The target was a nuclease A inhibitor family protein from Cyanophyceae.

Target sequence: MINQVTENLKQTSHDLLMMSESEYPFEVVCWKDQAQEPLTNEKLLQLTSHPLETPIELVDLDYFFRNSAEEKEWHNEIQKQDVQKFQTMLKTLKHNLTDIQVYRLGTINIDVYIIGKTASGDLAGISTKVVET

Starting nanobody, numbered sequentially along the chain: QVQLQESGGGLVQAGGSLRLSCAASGSTSKIYLTGWYRQAPGKEREFVAAIDRRGRTNYADSVKGRFTISRDNAKNTVYLQMNSLKPEDTAVYYCAVVLYDDLDKMYWGQGTQVTVSS

In silico complex, binder last:
């Protein structure tokens, strides 16, 4: 059901922060009945209320989360738990969505949308923000 | 690029205290984590303490309760307060940073000598 996908995404993402030169939480995104046609750059910018000239970069899902979902030698127990939570979030995304793509909108202050298709014909996923100067 | 300058090392008697400083310059807004490592003669470099961007800290068991890592963001400086020093703490202490764009790469300072006499 649509509520179950959104609930699963919320439950695995709600206490995580995306680390960059800033820290931002994840928000759940659901665009009903939007998976029947390809998600064009123009449609994405309209759905997210961005100017049509906004730069868009496509990034692989595993690559985008490579630093969040991999244990490092310098991690303490809290950081290791965060890695496990990110790994669970990634599995949840892949289990609930197909054709997942990461969209990075803008420069310096970048809005990130991680969007795939649900079985019911929706576009869904999560969003966050990063700062890269 | 990031540059690190350690200071505050020296000679101290057992039971004494020292505070090490690591001042960072360059691309400091990209620092994800700052840590301290140490190396005694004839031994491998070992982890001492670290603090991340969120202020979460981690300590080696051998220094817990005696050492405190802290950060002054306005000065781009990380401190290691070392109390109740023991001769076993004698080592060269290195500051290291990890940048958010490559968490597998550490940038190291030149090191500062700490000598604890009995």
């Amino acid at each position: 059901m649509i509520n179950q996908v959104t609930e699963n995404l919320k439950q695995t993402s709600h206490d995580l922060l995306m680390m960059s030169e800033s820290e931002y939480p994840f928000e759940v995104v659901c665009w009903k009945d939007q998976a029947q046609e390809p998600l064009t750059n123009e449609k994405l910018l309209q759905l997210t209320s961005h100017p049509l000239e906004t730069p868009i970069e496509l990034v692989d899902l595993d690559y985008f989360f490579r630093n969040s979902a991999e244990e490092k030698e310098w991690h303490n127990e809290i950081q290791k738990q965060d890695v496990q939570k990110f790994q669970t979030m990634l599995k949840t995304l892949k289990h609930n969505l197909t054709d997942i793509q990461v969209y990075r909108l803008g420069t310096i202050n970048i809005d990130v949308y991680i969007i795939g298709k649900t079985a019911s014909g929706d576009l869904a996923g999560i969003s966050t923000k990063v700062v890269e100067t | 690029q990031v540059q690190l300058q350690e200071s505050g090392g020296g000679l101290v008697q057992a039971g004494g205290s020292l505070r090490l400083s690591c001042a960072a310059s360059g691309s400091t807004s990209k620092i994800y984590l700052t840590g301290w490592y140490r190396q005694a003669p004839g031994k491998e470099r070992e982890f001492v303490a670290a603090i991340d961007r969120r202020g979460r800290t981690n300590y080696a068991d051998s220094v817990k309760g005696r050492f405190t890592i802290s950060r002054d963001n306005a000065k781009n400086t990380v401190y290691l307060q070392m109390n109740s020093l023991k001769p076993e703490d004698t080592a060269v202490y290195y500051c290291a940073v990890v940048l958010y764009d490559d968490l597998d790469k550490m940038y190291w300072g030149q090191g500062t000598q700490v000598t604890v006499s009995s």

Nothing was measured in the laboratory: the structures were predicted, and each outcome was judged from the modelled interface.

The first design made the swap D52N in the binder's CDR2, where D52 hydrogen-bonded to target Q79. It scored below the starting nanobody and was dropped. The variant could not be placed reliably on the target. Since asparagine keeps roughly the shape of aspartate, the negative charge may have mattered.

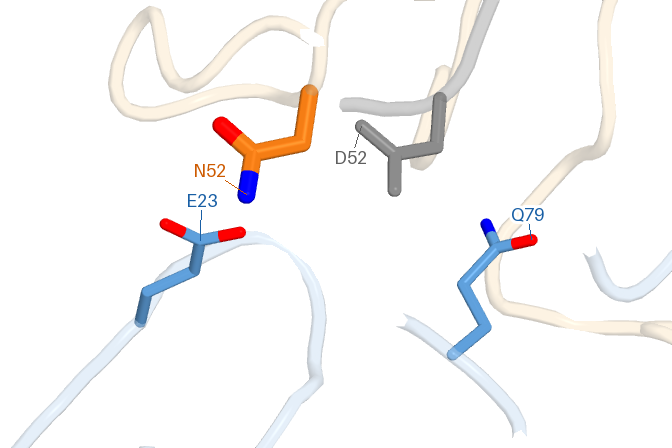
D52N near target E23 and Q79, with the old side chain in gray, the new one in orange and target residues in blue. Dashes in these pictures mark polar contacts in a single prediction; only those that persist from model to model count as bonds in the text.

The next design combined D52S, R54L and N58H in CDR2. Binder D52 had bonded to target Q79, R54 had touched target M19 and formed a salt bridge with E23, and N58 had rested against target N76. Together the swaps were expected to reduce affinity and were discarded. No dependable pose emerged, and the loss could not be assigned to one swap.

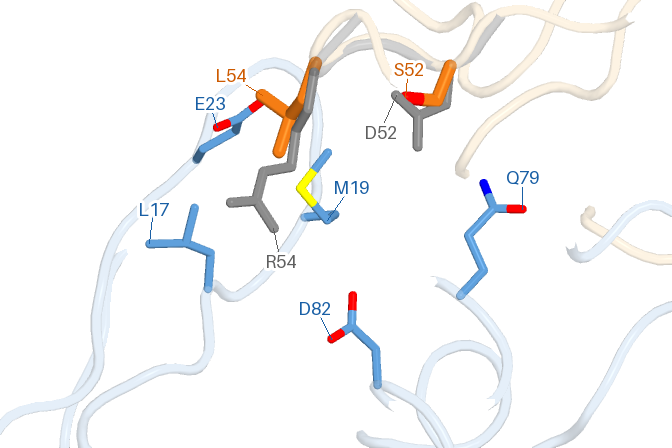
R54L and D52S laid onto the earlier pose, near target L17, M19, E23, Q79 and D82.

Y32T, D52V and L103I changed each binding loop. Besides the bond from D52 to target Q79, they involved CDR1 residue Y32, lying against target M19 and W74, and CDR3 residue L103, against target N67 and W74. The design scored below the start, which remained the best design so far. Its placement was uncertain, leaving the cause unresolved.

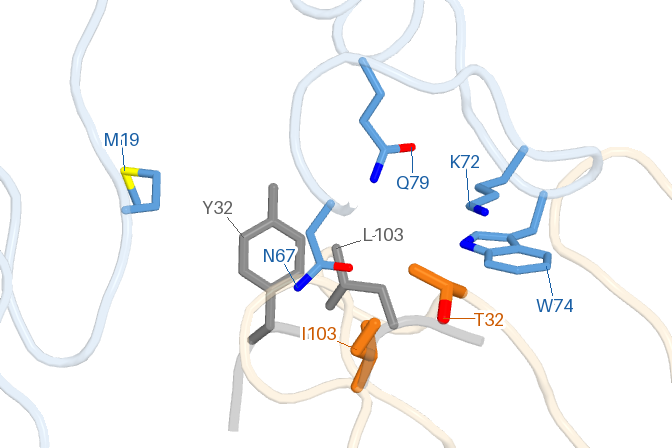
L103I and Y32T with target M19, N67, K72, W74 and Q79.

In CDR1, L33F replaced a leucine that touched target W74. This swap was expected to enhance affinity greatly and was carried forward. F33 reached both W74 and Q79 of the target, suggesting that an aromatic ring filled this space better. Target W74 also gained a contact with binder M106 and a hydrogen bond from the backbone of binder L103, although binder R54 lost its salt bridge.

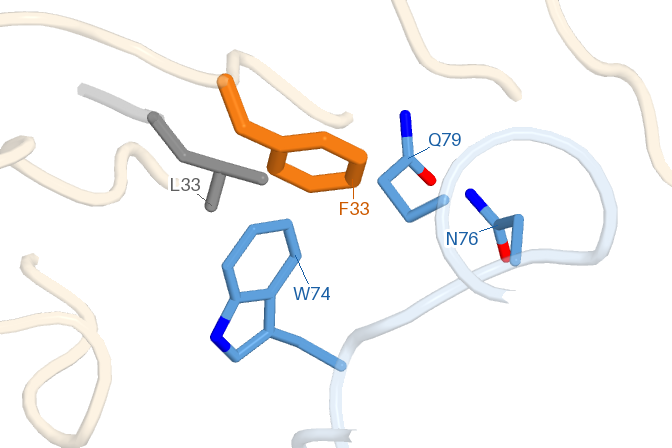
L33F with target W74, N76 and Q79.

Y32L, D52L and Y100N were then tried together. Binder Y32 touched target M19 and W74, while D52 now only grazed target I78 and Q79. In CDR3, Y100 lay along target M19, S20 and E21, hydrogen-bonding to E21 and, through its backbone, to N67. The result scored far below the best design so far and had no reliable pose. Removing both aromatic rings beside the target's M19 loop was a plausible cause, but D52L could also have contributed.

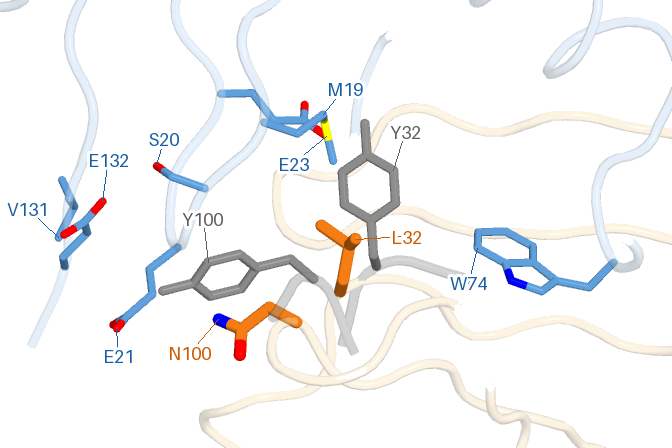
Y100N and Y32L with target residues including M19, S20, E21 and W74.

R53P altered a CDR2 arginine that leaned on target E21 and E23 and hydrogen-bonded to the E21 backbone. Reduced affinity was expected. Proline made no lasting contact and the binder shifted, restoring the R54 salt bridge to target E23 but breaking the one from R56 to target D82. A long, positive side chain probably suited this acidic loop better, and proline may also have constrained the binder's backbone.

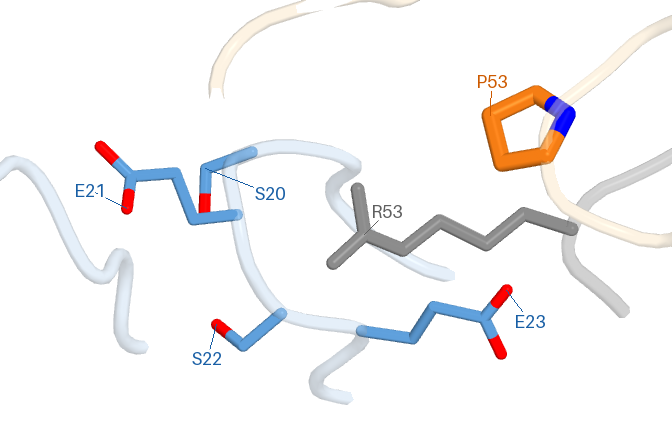
R53P with target S20, E21, S22 and E23.

D104K reversed the charge of a CDR3 residue that formed a salt bridge with target K72. The design scored far below the best design so far. K104 only brushed target E70 and K72, and the pose moved, separating binder F33 from target Q79. The likely cause was the loss of a charge pair that helped position CDR3.

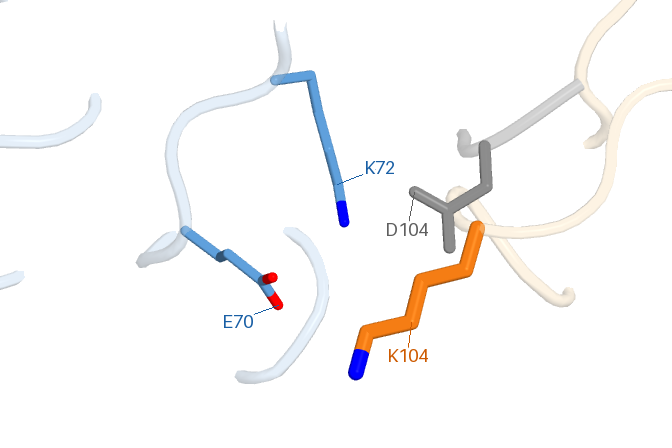
D104K with target E70 and K72.

D104T gave the same partner of target K72 a small, neutral side chain. It was expected to reduce affinity sharply, and no trustworthy pose was found. Because removing the charge was also costly, repulsion alone seemed unlikely to explain the lysine result: the salt bridge itself appeared important.

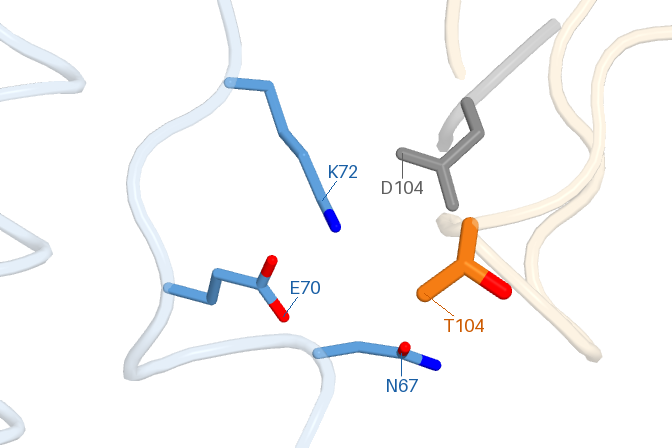
D104T with target N67, E70 and K72.

D52S was next made alone, at the CDR2 position that lightly touched target I78 and Q79. It scored far below the best design so far, still the L33F design, and could not be placed with confidence. Such faint contacts did not explain the loss. Aspartate may instead have supported the shape of its own loop.

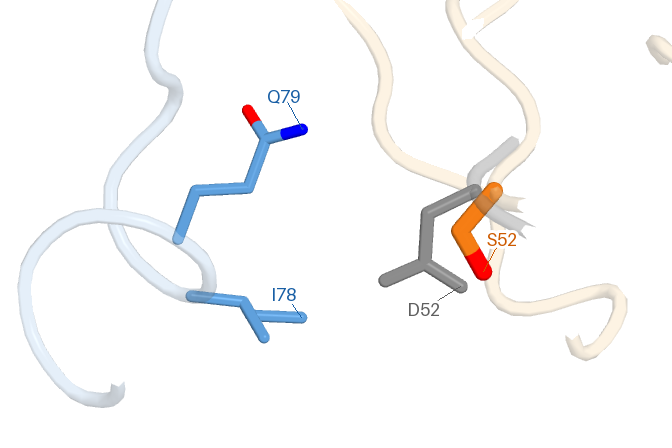
D52S with target I78 and Q79.

L103S exchanged a CDR3 leucine that contacted target M19, N67, K72 and W74 and bonded to W74 through its backbone. Enhanced affinity was expected, and the swap was kept alongside L33F. Serine gave up packing against target M19 and W74 but retained the backbone bond and added side-chain and backbone hydrogen bonds to target N67. These polar contacts apparently outweighed the lost hydrophobic surface.

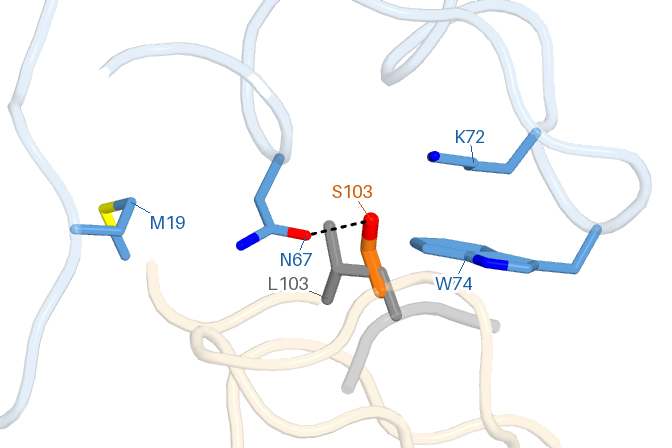
L103S with target M19, N67, K72 and W74.

The following design combined F33Y, D101N and S103Y. Binder F33 had touched target W74 and Q79, D101 in CDR3 had skimmed target R66 and N67, and S103 had engaged target N67, K72 and W74. It scored above the best design so far, and all three swaps were carried forward.

Y33 kept its packing and added a hydrogen bond to target N76, while N101 made no stable contact. Y103 lay against target M19, N67, K72 and W74, kept the backbone bond to W74 and hydrogen-bonded to H75. Binder K30 and Y100 also gained a salt bridge and a hydrogen bond, respectively, to target E21. Tyrosine may have suited both sites by combining a broad ring with a polar tip, although no swap was tested separately.

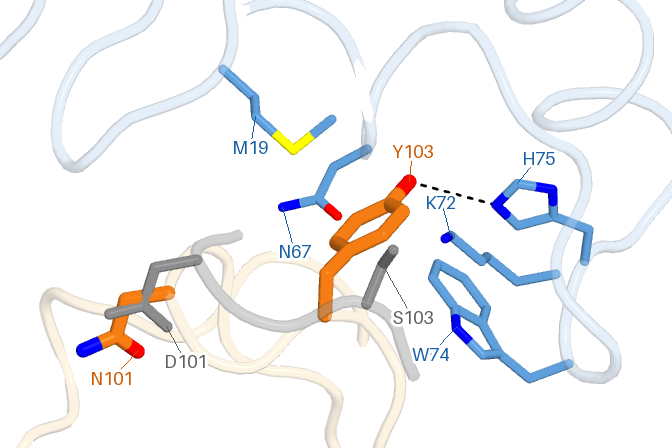
S103Y and D101N with target M19, N67, K72, W74 and H75.

T57V replaced a hydroxyl with a methyl group at a CDR2 position that scarcely reached target I78. Affinity was expected to stay about the same, and threonine was retained. Valine made equally little contact, suggesting that this side chain contributed little to the interface.

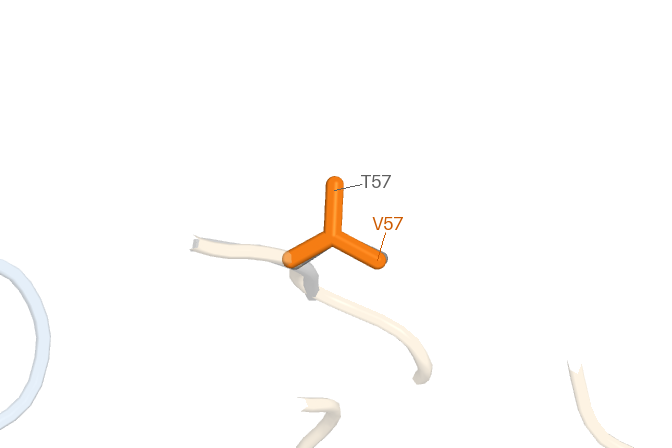
T57V, with no target residue close enough to be drawn.

Next door, R56N changed an arginine that rested on target I78 and formed a salt bridge with D82 in the same helix. This design scored below the best design so far. N56 still touched target I78, but the salt bridge disappeared, as did the contacts of binder Y33 with target N76 and Q79. Arginine's reach and charge probably helped secure this part of the interface.

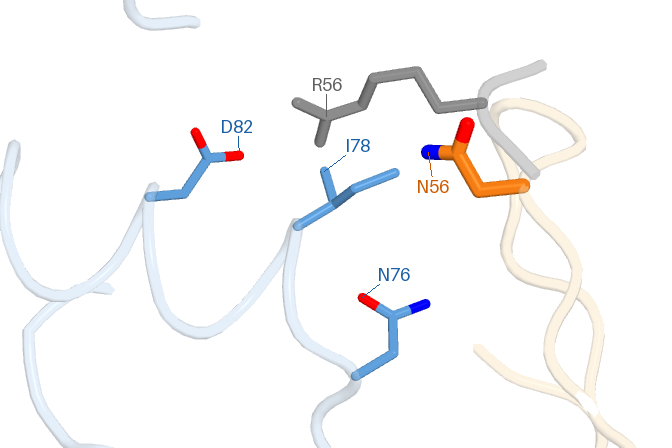
R56N with target N76, I78 and D82.

Y103F, D104Y and M106Y were combined in CDR3. Binder Y103 had packed around target W74 and bonded to H75, D104 had paired with target K72, and M106 had touched target W74. A large reduction in affinity was expected. In a shifted pose, F103 touched target N67 and W74, Y104 hydrogen-bonded to target E70, and Y106 to target W74. The H75 bond and K72 salt bridge were gone. Loss of that bridge fitted the earlier results at binder position 104, though the other swaps may have shared responsibility.

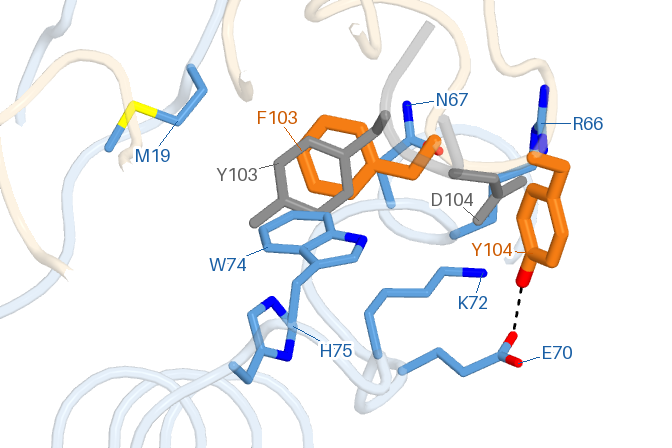
Y103F and D104Y with target residues including N67, E70, K72, W74 and H75.

Another design joined K30R in CDR1 with V98A and Y103W in CDR3. Binder K30 had paired with target E21 and bonded to the T133 backbone, V98 had touched target W74, and Y103 had contacted target M19, N67, K72, W74 and H75. It scored far below the best design so far. Without a credible pose, disturbed packing around target W74 was only a possible explanation.

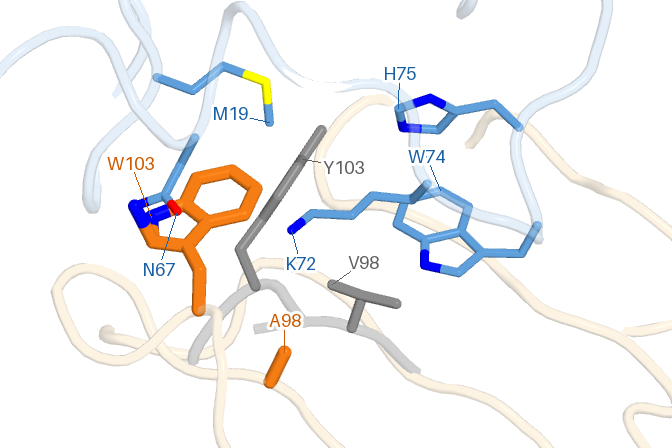
Y103W and V98A with target M19, N67, K72, W74 and H75.

M106W enlarged the CDR3 residue lying against target W74. The swap was expected to reduce affinity and was not kept. W106 preserved that contact, but binder Y103 lost its contacts with target M19 and H75, and binder Y100 its hydrogen bond to target E21. Despite new contacts elsewhere, the bulkier ring may have displaced the rest of the loop.

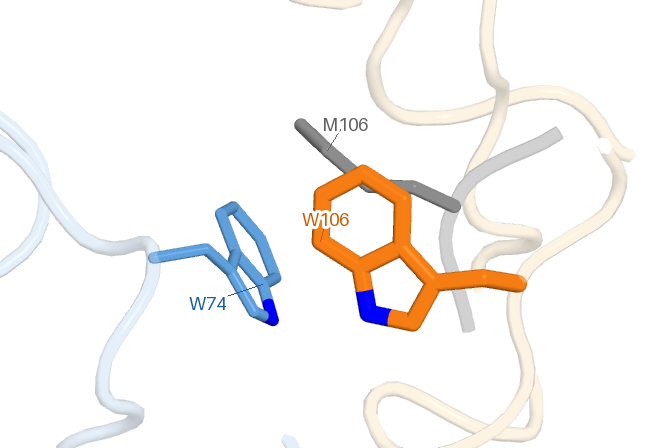
M106W with target W74.

The best design overall carried L33Y, D101N and L103Y relative to the start. It scored far above the starting nanobody, and its interface was predicted with confidence.

Final sequence: QVQLQESGGGLVQAGGSLRLSCAASGSTSKIYYTGWYRQAPGKEREFVAAIDRRGRTNYADSVKGRFTISRDNAKNTVYLQMNSLKPEDTAVYYCAVVLYNDYDKMYWGQGTQVTVSS

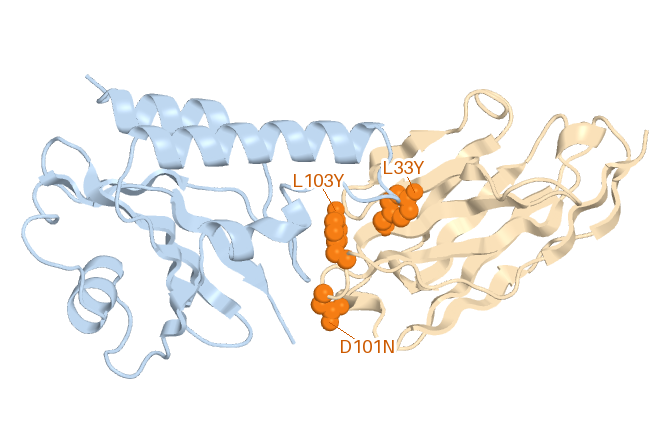
The final complex, with the target in pale blue, the binder in pale orange and side chains that differ from the start as orange spheres.

The predictions favored a binder that surrounded target W74 with Y32, Y33, V98, Y103 and M106. An aromatic ring at binder position 33 gave the clearest single gain. Position 103 appeared to prefer a side chain able to hydrogen-bond, with serine improving on leucine and tyrosine present in the best combination. Around this core, binder K30, R53 and Y100 held the target's E21 loop, a negative D104 met target K72, and a long, positive R56 met target D82. Aspartate was favored at binder position 52 despite its sparse contacts. The predictions argued against removing the charges at 52, 56 or 104, placing proline at 53 or tryptophan at 106, and, on the weaker evidence of combined swaps, giving up the tyrosines at 32 and 100.